# Substitutions in a nanobody against a Siphonobacter Fur family regulator

A histidine in a loop, just past the end of a helix and beside a glutamate, marked the site studied on this Fur family transcriptional regulator from Siphonobacter.

Target sequence: MHSINHRIDAYCMERGIRKSIKRNQVATVLERIHESMDAEQVWLLLKKNHFQISIGAVYQALNWLVEHGFVEKQIQSDRKFIYQLSSSELNTSSVSGNEHSL

Starting nanobody (VHH) sequence: QVQLVEYGGGSVQAGGYLRLSCVASGSTFSIYVFGWYRQAPGKERELVASISTGGRTKYADSVKGRFTISRDNAKNTVYLQMNSLKPEDTAVYYCAALNIYDLTKEYWGQGTQVTVSS

All structures and binding outcomes here were computed rather than measured. Residues were numbered sequentially along each chain, not by an antibody scheme. Each variant was built on the parent, the best design up to that point, and its substitutions were carried forward only if it replaced that parent.

## G35S

Serine replaced the binder's G35, in CDR1. The starting design could not be placed reliably on the target, so the glycine had no contacts to assign. The variant was predicted to bind more tightly and became the parent. S35 made no consistent contact with the target, leaving the gain unexplained, though an effect on the nanobody's own shape was possible.

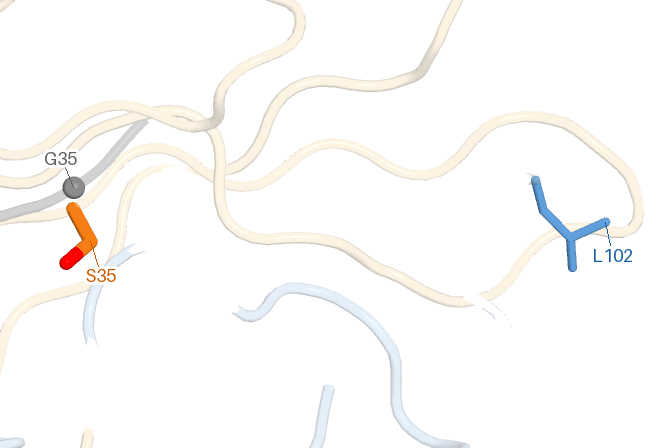
G35S and target L102, with the old side chain in gray, the new one in orange and the target in blue. In every panel, a dashed line is a polar contact in that particular model; only those that persist from model to model count as bonds in the text.

## Y101R

In CDR3, Y101 lay against target L45 and K48 before it was changed to arginine. A large predicted loss followed, and the binder could no longer be positioned with confidence. The ring probably suited the leucine and the lysine's hydrocarbon stem, whereas arginine would bring a positive charge near K48.

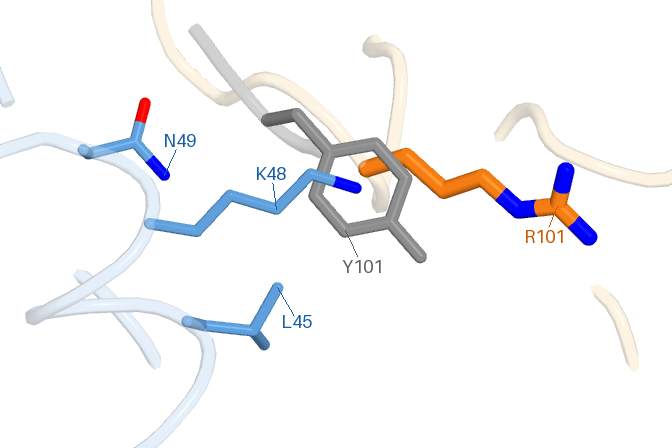
Y101R with target L45, K48 and N49.

## V33N and E106Y

Asparagine replaced CDR1's V33, which grazed target R32, I33 and H34, and tyrosine replaced CDR3's E106, which formed a salt bridge with R32. This variant was predicted to bind far more weakly and gave no reliable complex. A polar group beside target I33, the missing salt bridge, or both could have been responsible.

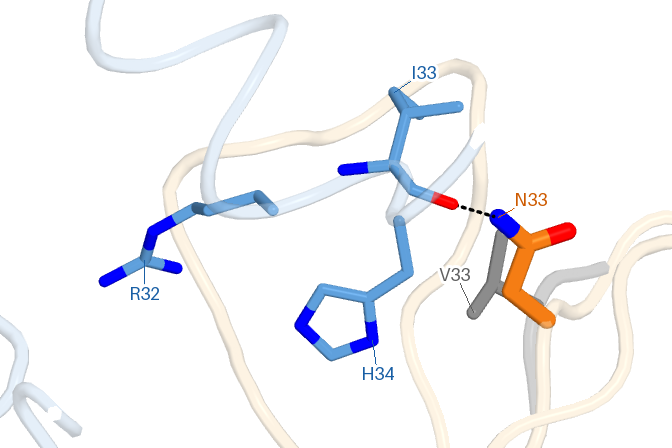
V33N beside target R32, I33 and H34.

## D102L

The binder's D102, a CDR3 residue with a backbone hydrogen bond to target N49, became leucine. Predicted binding fell sharply, and the binder's placement became uncertain. Leucine has the same backbone groups, so the contact alone did not explain this. A polar, acidic side chain may have helped the loop present its backbone to N49.

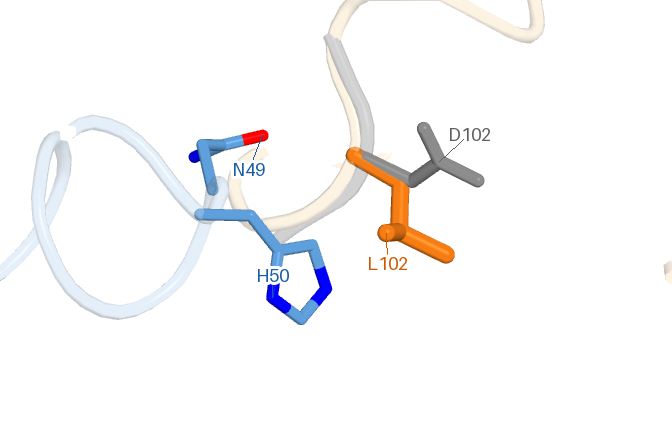
D102L laid onto the parent's pose, with target N49 and H50.

## V33L

Leucine added a carbon at binder V33, where valine lightly touched target R32, I33 and H34. The result was a predicted loss, with no dependable binding arrangement. Both side chains are hydrophobic, which suggested that valine's smaller size or its branching near the backbone mattered here.

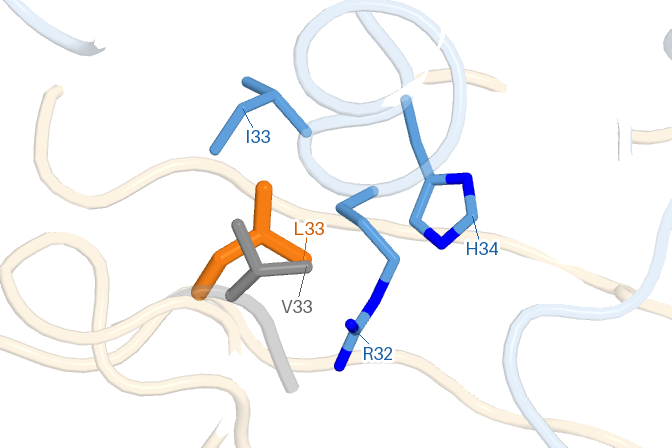
V33L near target R32, I33 and H34.

## S50F, L98I and D102Y

CDR2's S50, hydrogen-bonded to target H34, became phenylalanine. In CDR3, L98, which rested on target R32, became isoleucine, and D102, with its backbone bond to target N49, became tyrosine. Together they brought a large predicted loss, and no convincing complex emerged. Either new ring might have crowded the interface, but the three effects could not be separated.

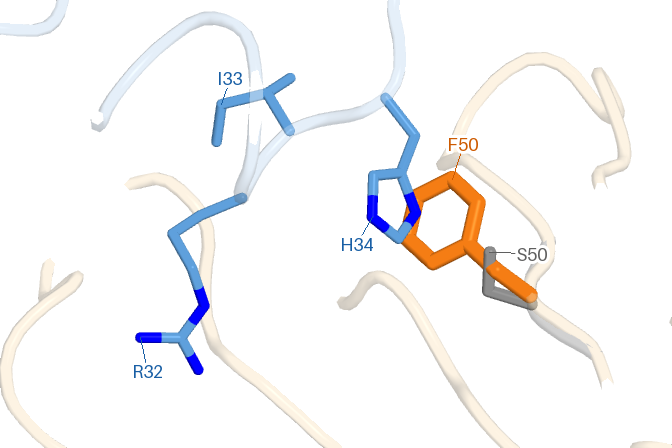
S50F superimposed on the parent's pose, with target R32, I33 and H34.

## Y101H and L103R

Histidine replaced binder Y101, which leaned on target L45 and K48. Arginine replaced binder L103, which both touched target N49 and made a backbone hydrogen bond to it. The pair was predicted to bind much more weakly, and its position on the target was unresolved. A smaller ring and a new charge plausibly eroded CDR3's nonpolar contact surface.

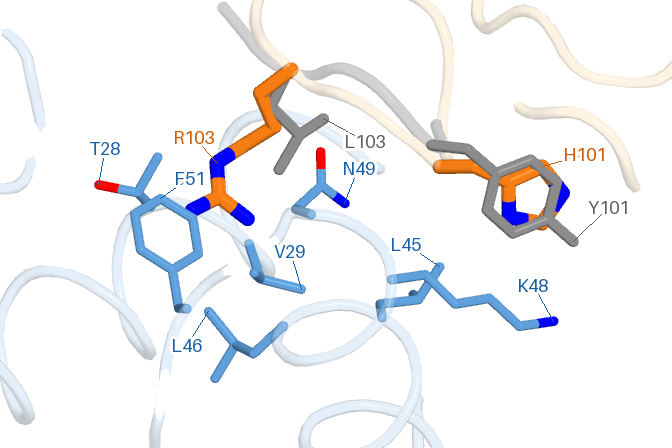
L103R and Y101H on the parent's pose, with target residues including V29, L45, K48 and N49.

## S52K, K58Y and L103T

In CDR2, S52 became lysine and K58 became tyrosine, while CDR3's L103 became threonine. S52 had nestled against target H34 and E35 and hydrogen-bonded to E35, K58 had just reached target L90, and L103 had held target N49 through packing and a backbone bond. The predicted loss was large, leaving no trustworthy contacts. Lysine may have been too long for the serine's place, despite a charge complementary to E35, though either other substitution could have contributed.

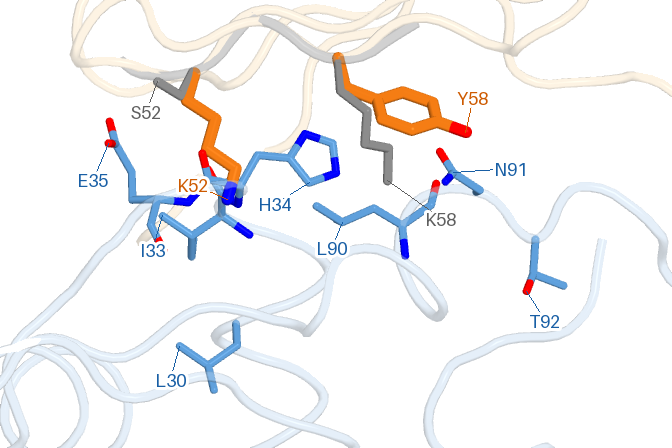
S52K and K58Y laid onto the parent's pose, with target residues including H34, E35 and L90.

## R56N

Asparagine replaced R56 of CDR2, which lay along target E35 and hydrogen-bonded to target S36 and Q84. This produced a predicted gain, and R56N joined G35S in the parent. N56 hydrogen-bonded to E35 and to the backbone of target H34, while binder K58 came to rest on H34. The short amide apparently suited this loop better than the long arginine, trading outlying bonds for ones focused on H34 and E35.

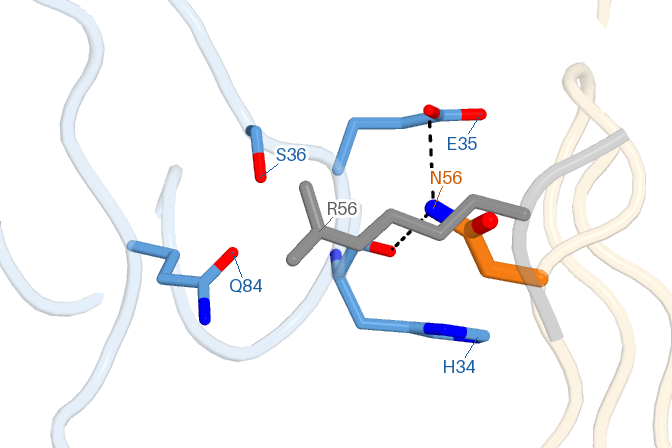
R56N with target H34, E35, S36 and Q84.

## S52N, T53R and D102L

Binder S52 and T53, both hydrogen-bonded to target E35, became asparagine and arginine; S52 had also pressed against H34 and E35. Leucine replaced binder D102, the backbone partner of target N49. Binding was predicted to be far weaker, and the complex could not be modelled with confidence. D102L had already caused a large predicted loss alone, so the variant said little about the CDR2 substitutions.

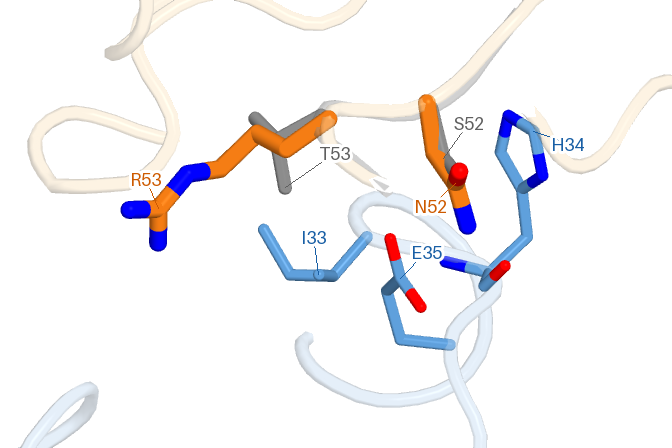
S52N and T53R overlaid on the parent's pose, with target I33, H34 and E35.

## S50V and E106Y

Valine replaced binder S50, which hydrogen-bonded to target H34, and tyrosine replaced binder E106, the salt-bridge partner of target R32. The variant was predicted to bind more tightly, and both substitutions passed into the parent.

V50 sat against H34, and Y106 against target V95. Binder Y37 also met V95, binder K58 moved from H34 to target L90, and binder T53 lost its bond to target E35. Added nonpolar contact seemed to outweigh the lost polar bonds, though neither substitution could be credited alone. E106Y had accompanied a large predicted loss with V33N, so that loss may have come from the asparagine or the combination.

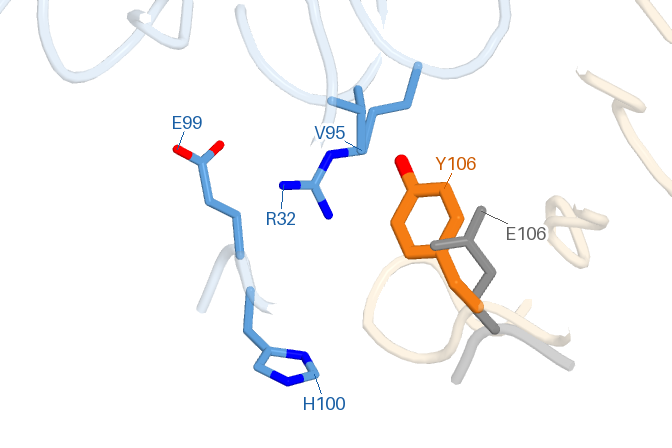
E106Y with target R32, V95, E99 and H100.

## L103Q

Glutamine replaced binder L103, which in this parent contacted target V29 and N49 and made backbone hydrogen bonds to R32 and N49. That single substitution caused a large predicted loss and left no reliable placement. Glutamine is similar in size but polar, so the position probably needed a hydrophobic side chain facing V29.

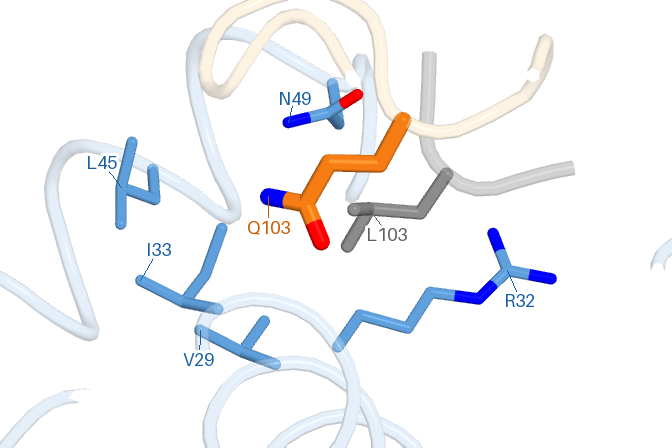
L103Q among target V29, R32, I33, L45 and N49.

## V50S and I100N

Binder V50, lying against target H34, went back to serine. Asparagine replaced CDR3's I100, which spanned target I33 and L45 and made a backbone bond to N49. The variant was predicted to bind far more weakly, with no well-defined complex. An amide would likely sit poorly between those hydrophobic target residues, although removing the valine may have added to the cost.

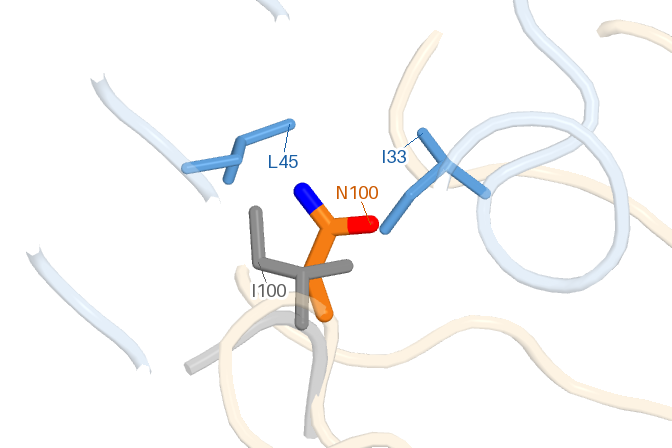
I100N laid onto the parent's pose, with target I33 and L45.

## L98N, D102P and L103M

Within CDR3, asparagine replaced L98, which rested on target R32, and proline replaced D102, backbone-bonded to target N49. Methionine replaced L103, which touched target V29 and N49 and had backbone bonds to R32 and N49. A steep predicted loss resulted, and no new contacts could be assigned. Proline lacks a backbone NH and restricts loop shape, making it a plausible cause, but altered packing at 98 or 103 could also have mattered.

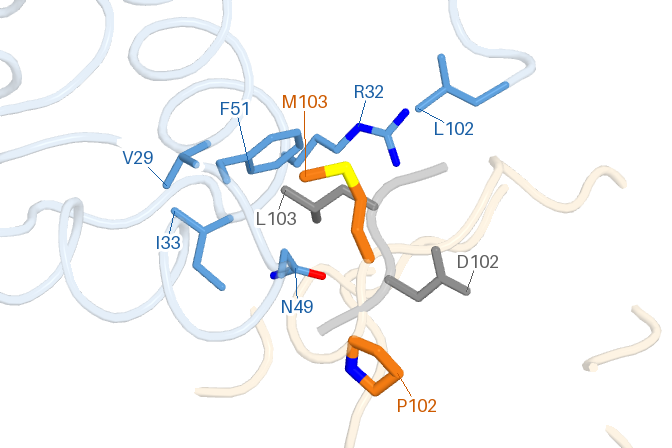
L103M and D102P with target residues including V29, R32, N49 and F51.

## G54R, D102E and L103I

CDR2's G54, which had a backbone hydrogen bond to target E35, became arginine. Binder D102, backbone-bonded to target N49, became glutamate, and binder L103, engaged with target V29, R32 and N49, became isoleucine. The combination gave a predicted gain and became the parent.

The binder shifted on the target. R54 kept the backbone bond and added packing and a salt bridge with E35. E102 retained the bond to N49, and I103 preserved leucine's contacts while also reaching target F51. Keeping an acid at 102 and a branched hydrophobe at 103 probably preserved the loop's fit, but the source of the gain was not isolated.

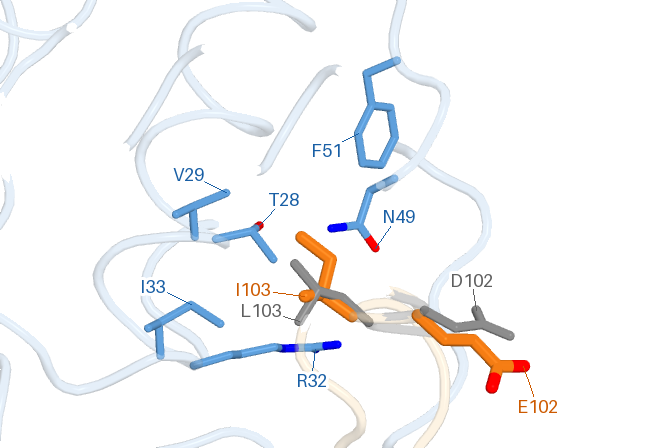
L103I and D102E with target residues including V29, R32, N49 and F51.

## N56R, T104N and Y106D

Binder N56, hydrogen-bonded to target E35, reverted to arginine. In CDR3, T104, which touched the target's L102, became asparagine, and Y106, now lying against target R32, became aspartate. This variant was predicted to bind more weakly. R56 again bonded to target S36 and Q84, N104 only brushed target R32 and F51, and D106 formed a salt bridge with R32. These contacts apparently failed to repay the lost packing and E35 bond, in keeping with the earlier preference for asparagine at 56.

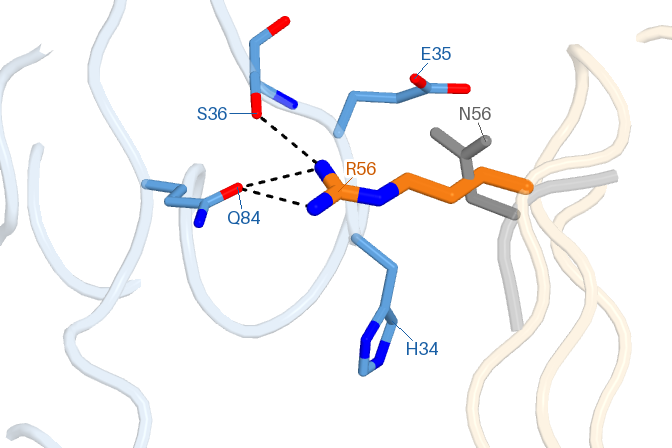
N56R with target H34, E35, S36 and Q84.

## R54P

Proline replaced binder R54, which engaged target E35 through a backbone hydrogen bond, packing and a salt bridge. Predicted binding was essentially unchanged, and the parent kept arginine. P54 retained only the packing against E35. The polar contacts may therefore have been worth little, or proline's rigidity may have offset their removal.

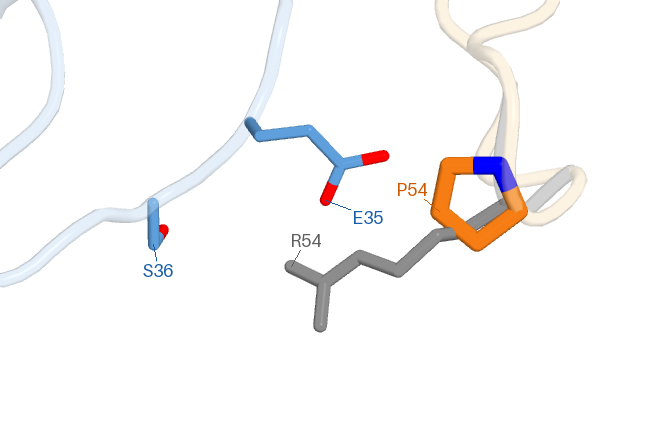
R54P beside target E35 and S36.

## V33E

Glutamate replaced binder V33, which by now sat against target I33. The outcome was a predicted loss. E33 contacted target I33 and H34 and hydrogen-bonded to both the side chain and backbone of H34, but it also came close to target E35. Elsewhere, binder I103 gained contact with target T28 and I33, while binder K58 left target L90. Repulsion between the glutamates, or the cost of partly burying a charge, likely outweighed the added contacts.

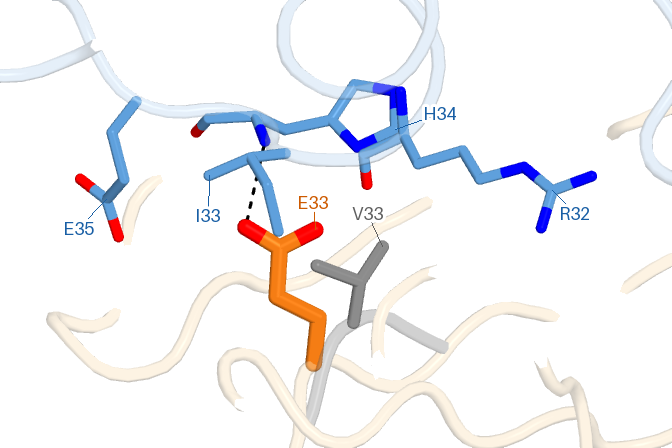
V33E with target R32, I33, H34 and E35.

## The final design

The best design carried G35S, S50V, G54R, R56N, D102E, L103I and E106Y. It was predicted to bind far more tightly than the starting nanobody, and its interface was modelled with confidence.

Final sequence: QVQLVEYGGGSVQAGGYLRLSCVASGSTFSIYVFSWYRQAPGKERELVAVISTRGNTKYADSVKGRFTISRDNAKNTVYLQMNSLKPEDTAVYYCAALNIYEITKYYWGQGTQVTVSS

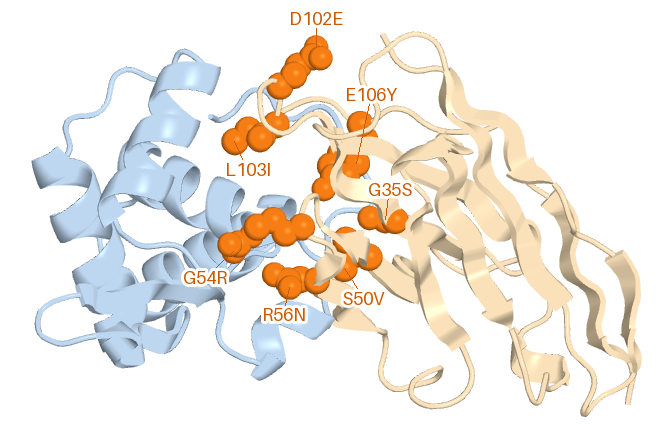
The whole final complex, with the target pale blue, the binder pale orange and side chains that differ from the start as orange spheres.

## What the predictions favored

Against the target's helices, the predictions favored a largely hydrophobic CDR3 with backbone bonds to target N49 and R32. Binder L98 and Y106 covered R32, I100 bridged target I33 and L45, and Y101 lay on target L45 and K48. Binder position 103 did best with leucine or isoleucine facing target V29, and 102 with aspartate or glutamate.

Around target I33, H34 and E35, they favored compact binder side chains: valine at 33 and 50 for packing, and serine at 52 and asparagine at 56 for hydrogen bonds to E35. Position 54 accepted arginine or proline, and serine was preferred to glycine at 35 without a steady contact.

The clearest things to avoid in the binder were arginine at 101, leucine at 102, glutamine at 103, and leucine or glutamate at 33. Evidence against larger residues at 50 and 52, or polar ones at 98 and 100, came only from combined substitutions. Overall, the predictions favored close nonpolar packing and short polar side chains near target E35 more consistently than added salt bridges.